A binder for this hemerythrin-like domain-containing protein, from the Cyanobacteriota/Melainabacteria group, faced a problem of mixed chemistry. The site's helices and loops placed hydrophobic side chains beside acids, lysines and histidines, and covering the former risked stripping water from the latter.

Target sequence: MKEVLKWDDKYLTDIEIIDSQHKKIFKCVNRLFDALEKLEEKEKILKLVNCLDFYTTEHFDTEEKYMIELDYPEYSEHKAAHTHFKHIYERIKHNYVYKYHKSVYVLAIHLNHTMADWLDYHLQNEDQRLAEFLRKKFKR

Starting minibinder, 83 residues: EDIAEEIRILLRLYLRLRFFSRNFRDAFDDFREREDARADDKEEEPFEELDERLEKIIDEFFELLIQIMERWDARDDDDDDDD

Predicted structure:
Amino acid sequence: MKEVLKWDDKYLTDIEIIDSQHKKIFKCVNRLFDALEKLEEKEKILKLVNCLDFYTTEHFDTEEKYMIELDYPEYSEHKAAHTHFKHIYERIKHNYVYKYHKSVYVLAIHLNHTMADWLDYHLQNEDQRLAEFLRKKFKR
Amino acid sequence: EDIAEEIRILLRLYLRLRFFSRNFRDAFDDFREREDARADDKEEEPFEELDERLEKIIDEFFELLIQIMERWDARDDDDDDDD
Repeated sequence: MKEVLKWDDKYLTDIEIIDSQHKKIFKCVNRLFDALEKLEEKEKILKLVNCLDFYTTEHFDTEEKYMIELDYPEYSEHKAAHTHFKHIYERIKHNYVYKYHKSVYVLAIHLNHTMADWLDYHLQNEDQRLAEFLRKKFKR
Repeated sequence: EDIAEEIRILLRLYLRLRFFSRNFRDAFDDFREREDARADDKEEEPFEELDERLEKIIDEFFELLIQIMERWDARDDDDDDDD
């Protein structure tokens, strides 16, 4: 199966836990696209949405912990990017709970589209800058 | 069932459009790496513009896909059973 969001070494941070978490999120996004294309059962779609939410939250928490503990100079900007994305994501869920609760497919594709667009940019920009800082800290 | 198949086709087209967009960006990034002797922004401006336009097209297609799926759901709705 071709992956819509293909993992590439350009996303590597060389920080093992961050790379592992990024790869888990990529896998969740691709699994959810595959399940949506096949119009799999509602329960499976919801489970995949929940997995995506869990891994994204776990990942943001991990990066923010490093940024705080090591006094990352760009903490405010990077945290703002996470907060902005979470706000958009929660807004989508809120709107679709009241209007689309019968169409879990619409909710899921909207969430997954938003994640796919954001993830590619975030991993190549904000996360690379964080990784460069972390590598210098760990190297010393 | 025909409606379900039409939705599957539209979802597949959406996913292929996203695949195309990623390949376009990957090709551009490869070109930039190989031609890095051109640090001049003018040589990269057309690629960035095309990438932005492609992203906008994908977002517009996505919004239309959502509207179609919403209308089908609203019209078809009294069925809460399987295919």

All structures and binding outcomes here were computed, not measured. Each design was made from, and compared with, the best one so far, called the template.

## Design 1: W72Y

In the W72Y variant, predicted recognition of the target improved over the starting template. Trp72, on binder helix 2, had made no steady contact, whereas tyrosine packed against target Leu39 and Tyr105. The smaller ring probably fitted this hydrophobic patch more easily. The substitution was kept.

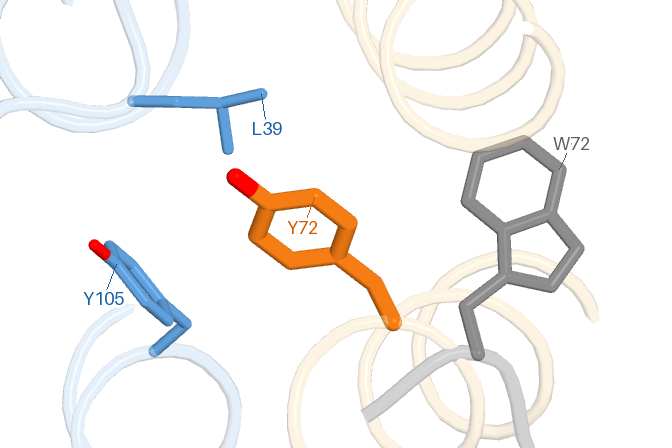
W72Y with target Leu39 and Tyr105, showing the old side chain in gray, the new in orange and target residues in blue. Here and below, any dashes link polar atoms that lie close in one sampled model; the description keeps to bonds found in a majority of the models.

## Design 2: L15R+F61V+D73Q

L15R+F61V+D73Q yielded a binder predicted to grip far more firmly than the template. On binder helix 1, Leu15 had rested against the target's N-terminal segment and Phe33. Arginine stayed there, adding salt bridges to target Asp34 and Glu37 and a hydrogen bond to the Lys2 backbone. Binder Val61 made no steady contact, and Gln73 still touched target Ser103 but gave up the aspartate's polar bonds. Pairing arginine with two acids was the likeliest source of the gain, though it was not tested alone. All three substitutions were carried forward.

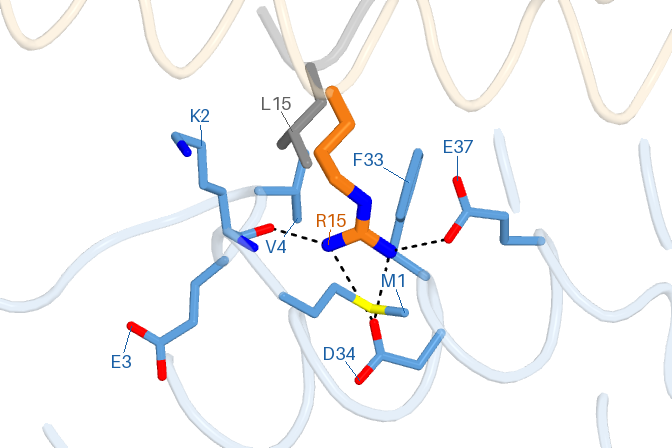
L15R with target Lys2, Phe33, Asp34 and Glu37.

## Design 3: I7M+Y72P+Q73H

With I7M+Y72P+Q73H, binding was expected to be looser than the template's. Binder Met7 reached target Tyr105, but Pro72 lost the packing on target Leu39 and Tyr105, and His73 left target Ser103. Proline, lacking a backbone NH, may also have disturbed helix 2. The template stood.

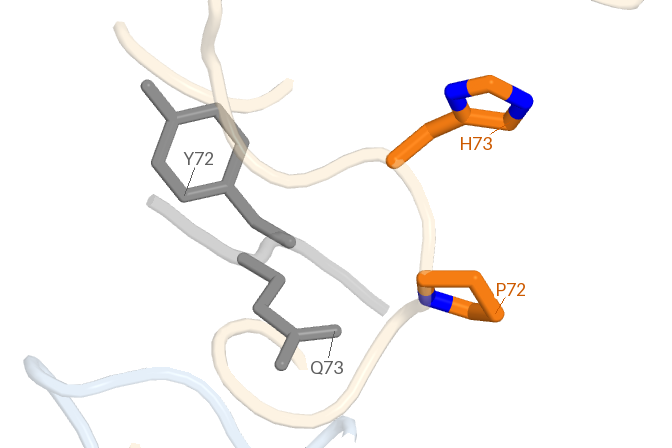
Q73H and Y72P, with no target residue near enough to draw.

## Design 4: A74S

Predicted affinity after A74S stood about level with the template's. Binder Ala74 had no lasting contact and serine only grazed target His101, suggesting a peripheral position. Serine was not adopted.

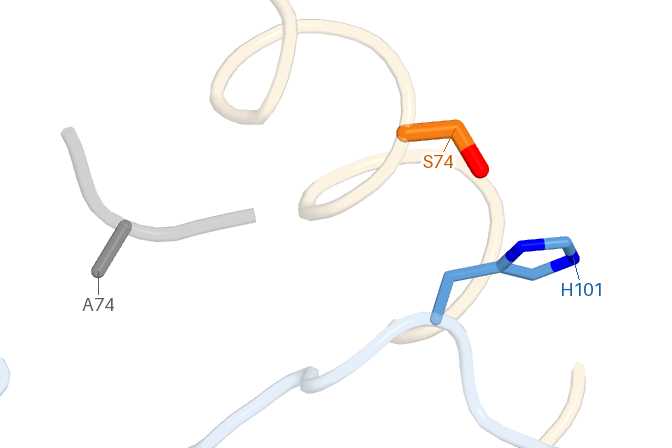
A74S with target His101.

## Design 5: L11I+F62H+A74F

In the L11I+F62H+A74F variant, modelled recognition was much poorer than in the template. Binder Ile11 kept target Leu36 and Glu37 but, unlike leucine, missed Phe33. Binder Phe62 had spanned target Ile109, His110 and His113, while the smaller, more polar histidine reached only His113. Binder Phe74 merely brushed target His101. Thinner packing on both helices probably explained the loss, and the design was dropped.

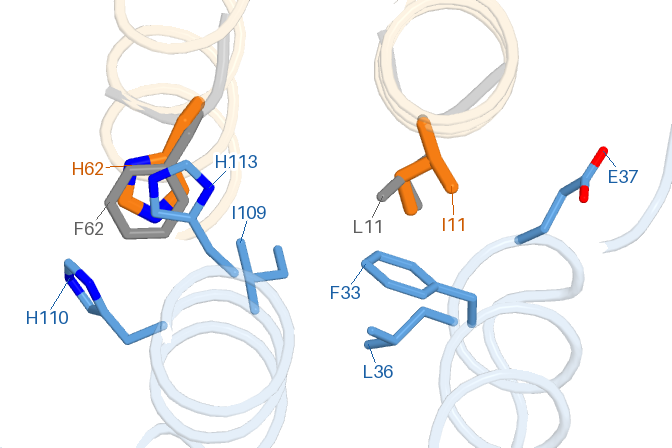
L11I and F62H with target Phe33, Leu36, Glu37, Ile109, His110 and His113.

## Design 6: L11T+D59E

L11T+D59E gave a binder computed to hold far less firmly than the template, which was retained. Binder Thr11 also missed target Phe33, hinting that β-branched residues could not match leucine's reach. However, binder Glu59 lost the aspartate's hydrogen bond to target His113, so either substitution could have been responsible.

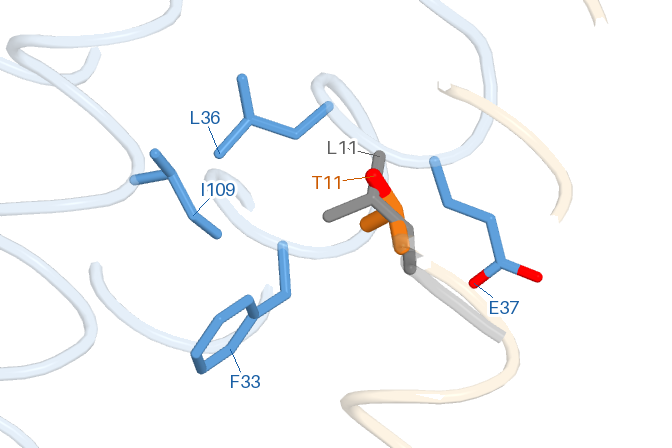
L11T with target Phe33, Leu36, Glu37 and Ile109.

## Design 7: R15K+L65F

R15K+L65F was predicted to bind much more loosely than the template and was discarded. Binder Lys15 kept the salt bridge to target Glu37 but lost Asp34, plausibly because an ammonium group spans two acids less readily than a broad guanidinium. Binder Phe65 touched target Ile109 as leucine had, although its bulk may have contributed.

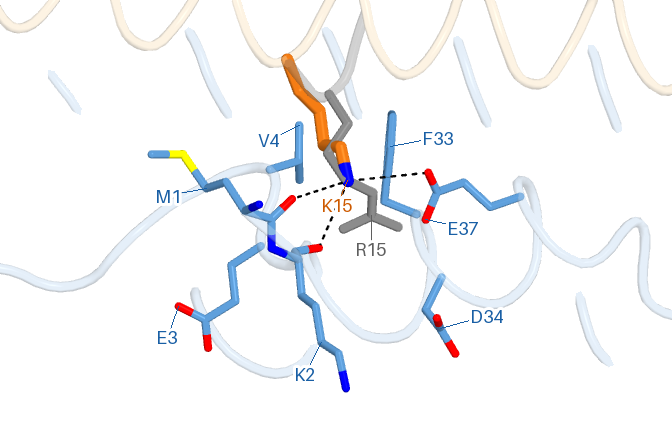
R15K with target Lys2, Val4, Phe33, Asp34 and Glu37.

## Design 8: D26N+E70D

Computed affinity after D26N+E70D roughly matched the template's. Binder Asn26 traded a salt bridge with target Lys10 for a hydrogen bond and removed a like charge near target Asp8. Binder Asp70 packed on target Tyr100 and hydrogen-bonded to His101, where glutamate had made only glancing contacts. Gains and losses may have cancelled, and neither substitution was kept.

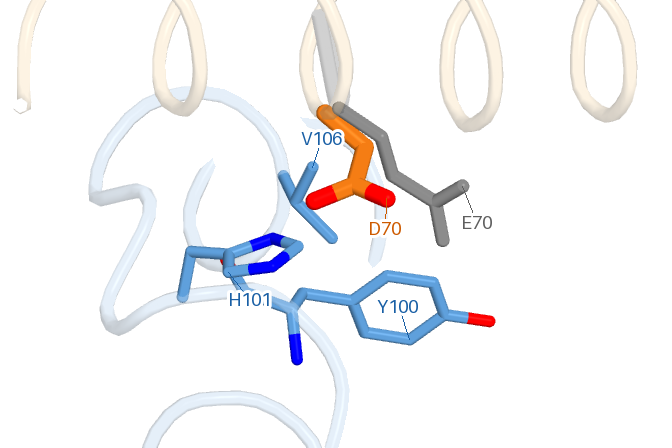
E70D with target Tyr100, His101 and Val106.

## Design 9: R8W+Y14G+I66M

In the R8W+Y14G+I66M variant, predicted recognition fell far below the template's, and no reliable binding arrangement emerged. In the template, which stayed, Arg8 touched target Leu39, Ile66 touched target Val106, and Tyr14 lay against target Val4, Phe33 and His113. Glycine was the main suspect, since it removed that ring and tends to destabilize helices.

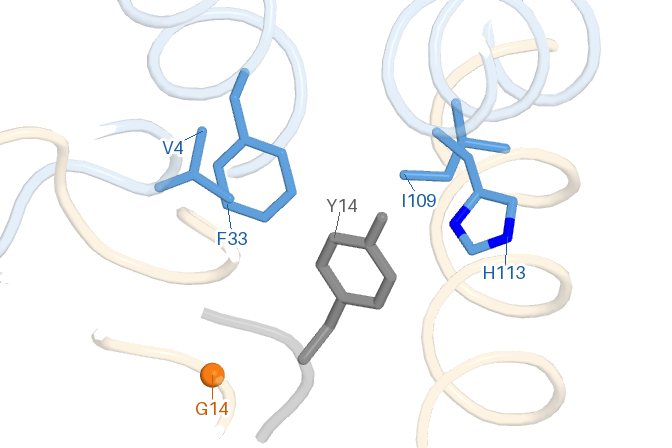
Y14G, overlaid on the template's pose, with target Val4, Phe33, Ile109 and His113.

## Design 10: R18V+I58V+L65F

R18V+I58V+L65F yielded a binder expected to grip far less firmly than the template. It could not be placed with confidence and was set aside. Binder Arg18 had packed on target Val4, hydrogen-bonded to His113 and paired with Asp117, and valine could supply neither polar bond. Binder Ile58 had scarcely met the target, but L65F had now appeared in two weakened designs, leaving the cause unresolved.

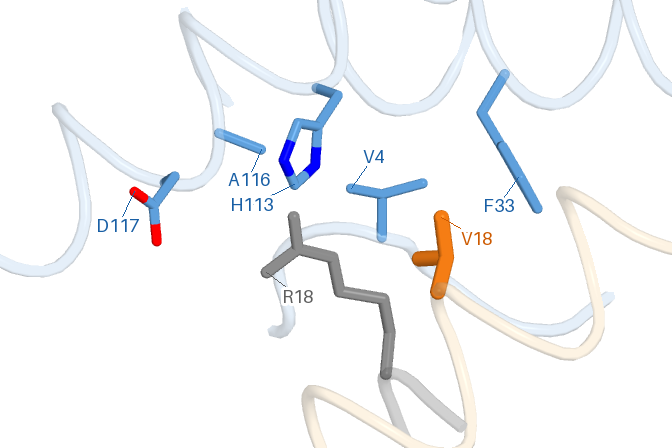
R18V with target Val4, His113 and Asp117.

## Design 11: F19V+D76L

With F19V+D76L, binding was predicted to be tighter than the template's. Binder Val19 lay against target Lys2 as phenylalanine had, and position 76 made no steady contact either way. Elsewhere, binder Tyr14 gained target Ile109 and binder Arg22 bonded to the backbone of target Val4, while other contacts disappeared. The contacts did not clearly explain the gain. Both substitutions entered the template.

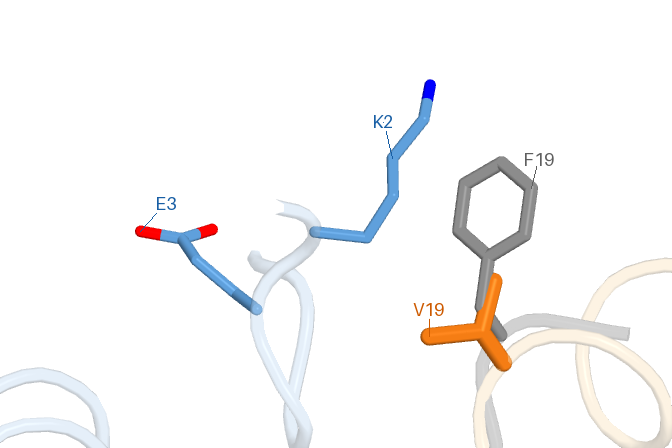
F19V with target Lys2 and Glu3.

## Design 12: F62R+M69K

Modelled affinity after F62R+M69K stood far below the template's, with no dependable pose. Binder Phe62 had covered target Ile109, His110 and His113, and binder Met69 had covered target Leu36, Tyr105, Val106 and Ile109. Burying two charges on this largely nonpolar surface probably carried a heavy desolvation cost. The template was unchanged.

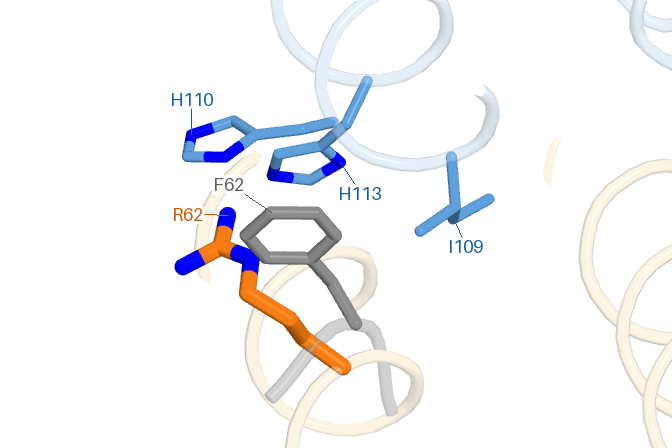
F62R, overlaid on the template's pose, with target Ile109, His110 and His113.

## Design 13: Y14N

In the Y14N variant, computed recognition was much poorer than in the template. Binder Tyr14 had packed against target Phe33, Ile109 and His113, hydrogen-bonding to the last, whereas asparagine only skimmed His113. Binder Arg15 also lost both salt bridges. This single substitution showed the tyrosine's importance and suggested that its ring helped position its neighbour. Tyrosine stayed.

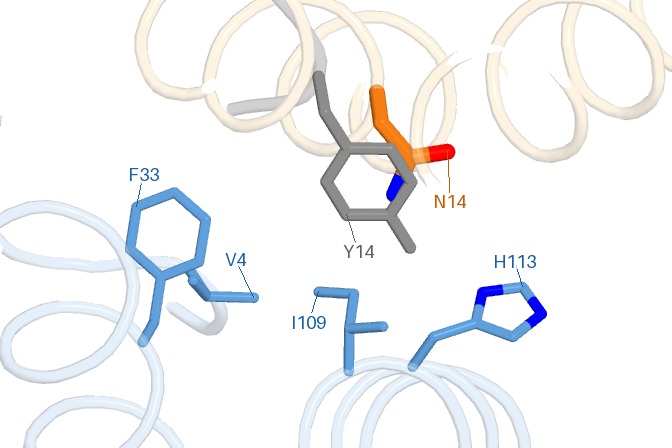
Y14N with target Val4, Phe33, Ile109 and His113.

## Design 14: Q73W

Q73W produced a binder predicted to hold less firmly than the template. Binder Gln73 had touched only target Ser103, while tryptophan lay along target Lys102, Ser103 and Val104 and bonded to the His101 backbone. These added contacts did not explain the loss, though the bulky ring may have strained the fit. Glutamine was retained.

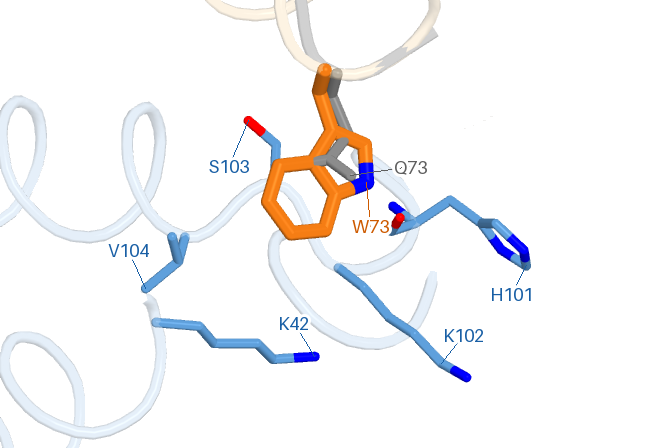
Q73W with target His101, Lys102, Ser103 and Val104.

## Design 15: R15L+D59G

R15L+D59G was expected to bind more loosely than the template and was not kept. Binder Leu15 still packed on target Phe33 but forfeited the salt bridges to Asp34 and Glu37, consistent with design 2. Binder Gly59 lost the hydrogen bond to target His113 and may have shared the blame.

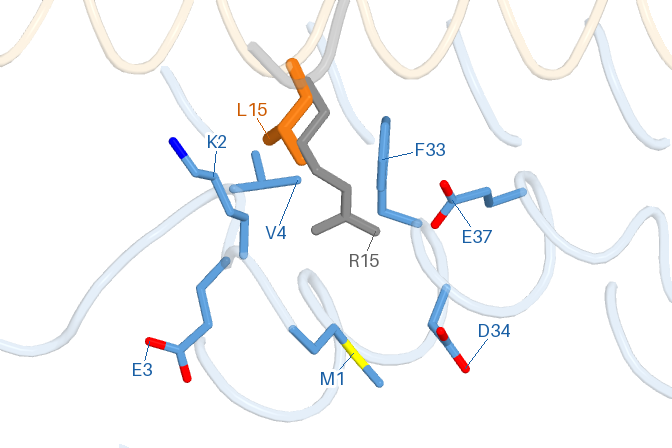
R15L with target Lys2, Val4, Phe33, Asp34 and Glu37.

## Design 16: F62M+M69I

Predicted affinity after F62M+M69I lay far below the template's. Binder Met62 kept phenylalanine's partners, but the shorter, branched Ile69 lost target Leu36 and Ile109, and binder Tyr72 left target Tyr105. Hydrophobicity alone was apparently insufficient without the matching shape. The design was dropped.

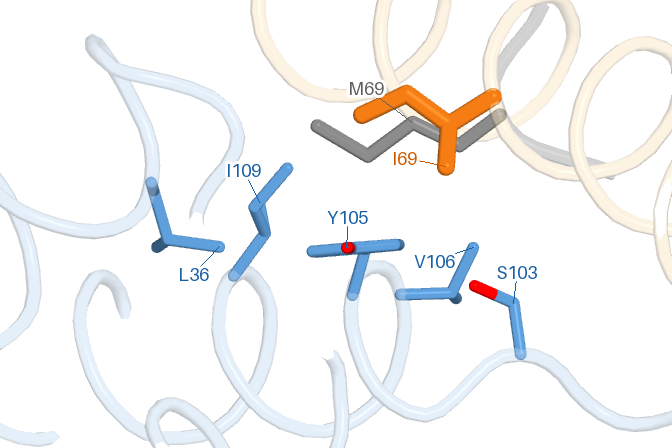
M69I with target Leu36, Tyr105, Val106 and Ile109.

## Design 17: F47L

In the F47L variant, modelled recognition about equalled the template's. Neither side chain at binder position 47 made steady contact with the target, and the template remained.

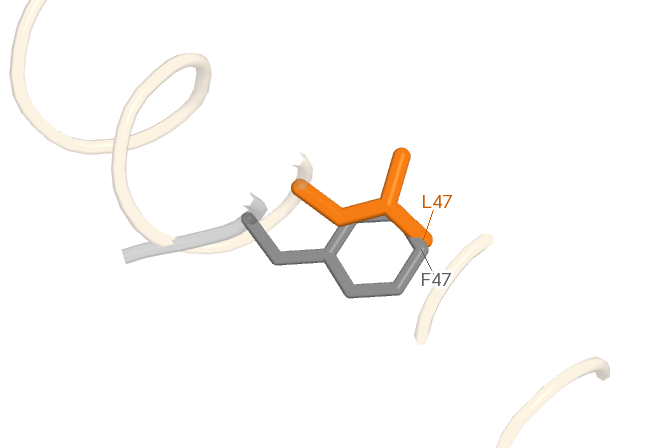
F47L, with no target residue near enough to draw.

## What the predictions favored

Design 11 was the overall best, carrying L15R+F19V+F61V+W72Y+D73Q+D76L. It was predicted to bind far better than the start, through a confidently modelled interface.

Final sequence: EDIAEEIRILLRLYRRLRVFSRNFRDAFDDFREREDARADDKEEEPFEELDERLEKIIDEVFELLIQIMERYQARLDDDDDDD

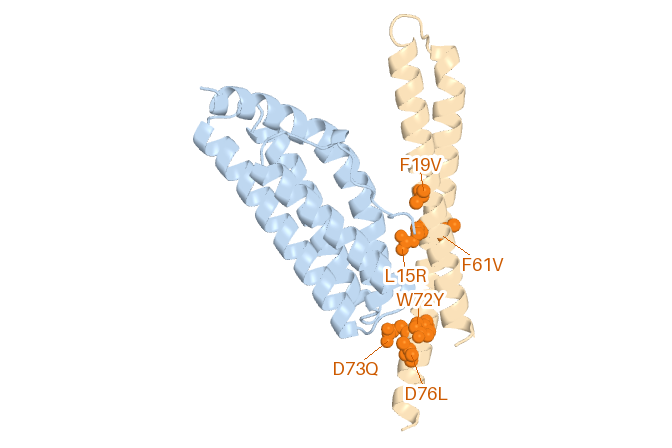
The final complex, with the target pale blue, the binder pale orange and side chains changed from the start as orange spheres.

On binder helix 1, the predictions favored tyrosine at 14 against target Phe33, Ile109 and His113. Combined substitutions also pointed to leucine at 11 to reach target Phe33, arginine at 15 to bridge target Asp34 and Glu37, and arginine at 18 opposite target Asp117.

On binder helix 2, they favored tyrosine over tryptophan at 72, beside target Tyr105, and glutamine over tryptophan at 73. Phenylalanine at 62 and long, flexible methionine at 69 appeared to carry the packing around target Ile109, although neither was varied alone.

The predictions argued against putting charges on that hydrophobic patch, small residues at binder position 14, β-branched residues at 11 or 69, and glycine or proline within the binding helices.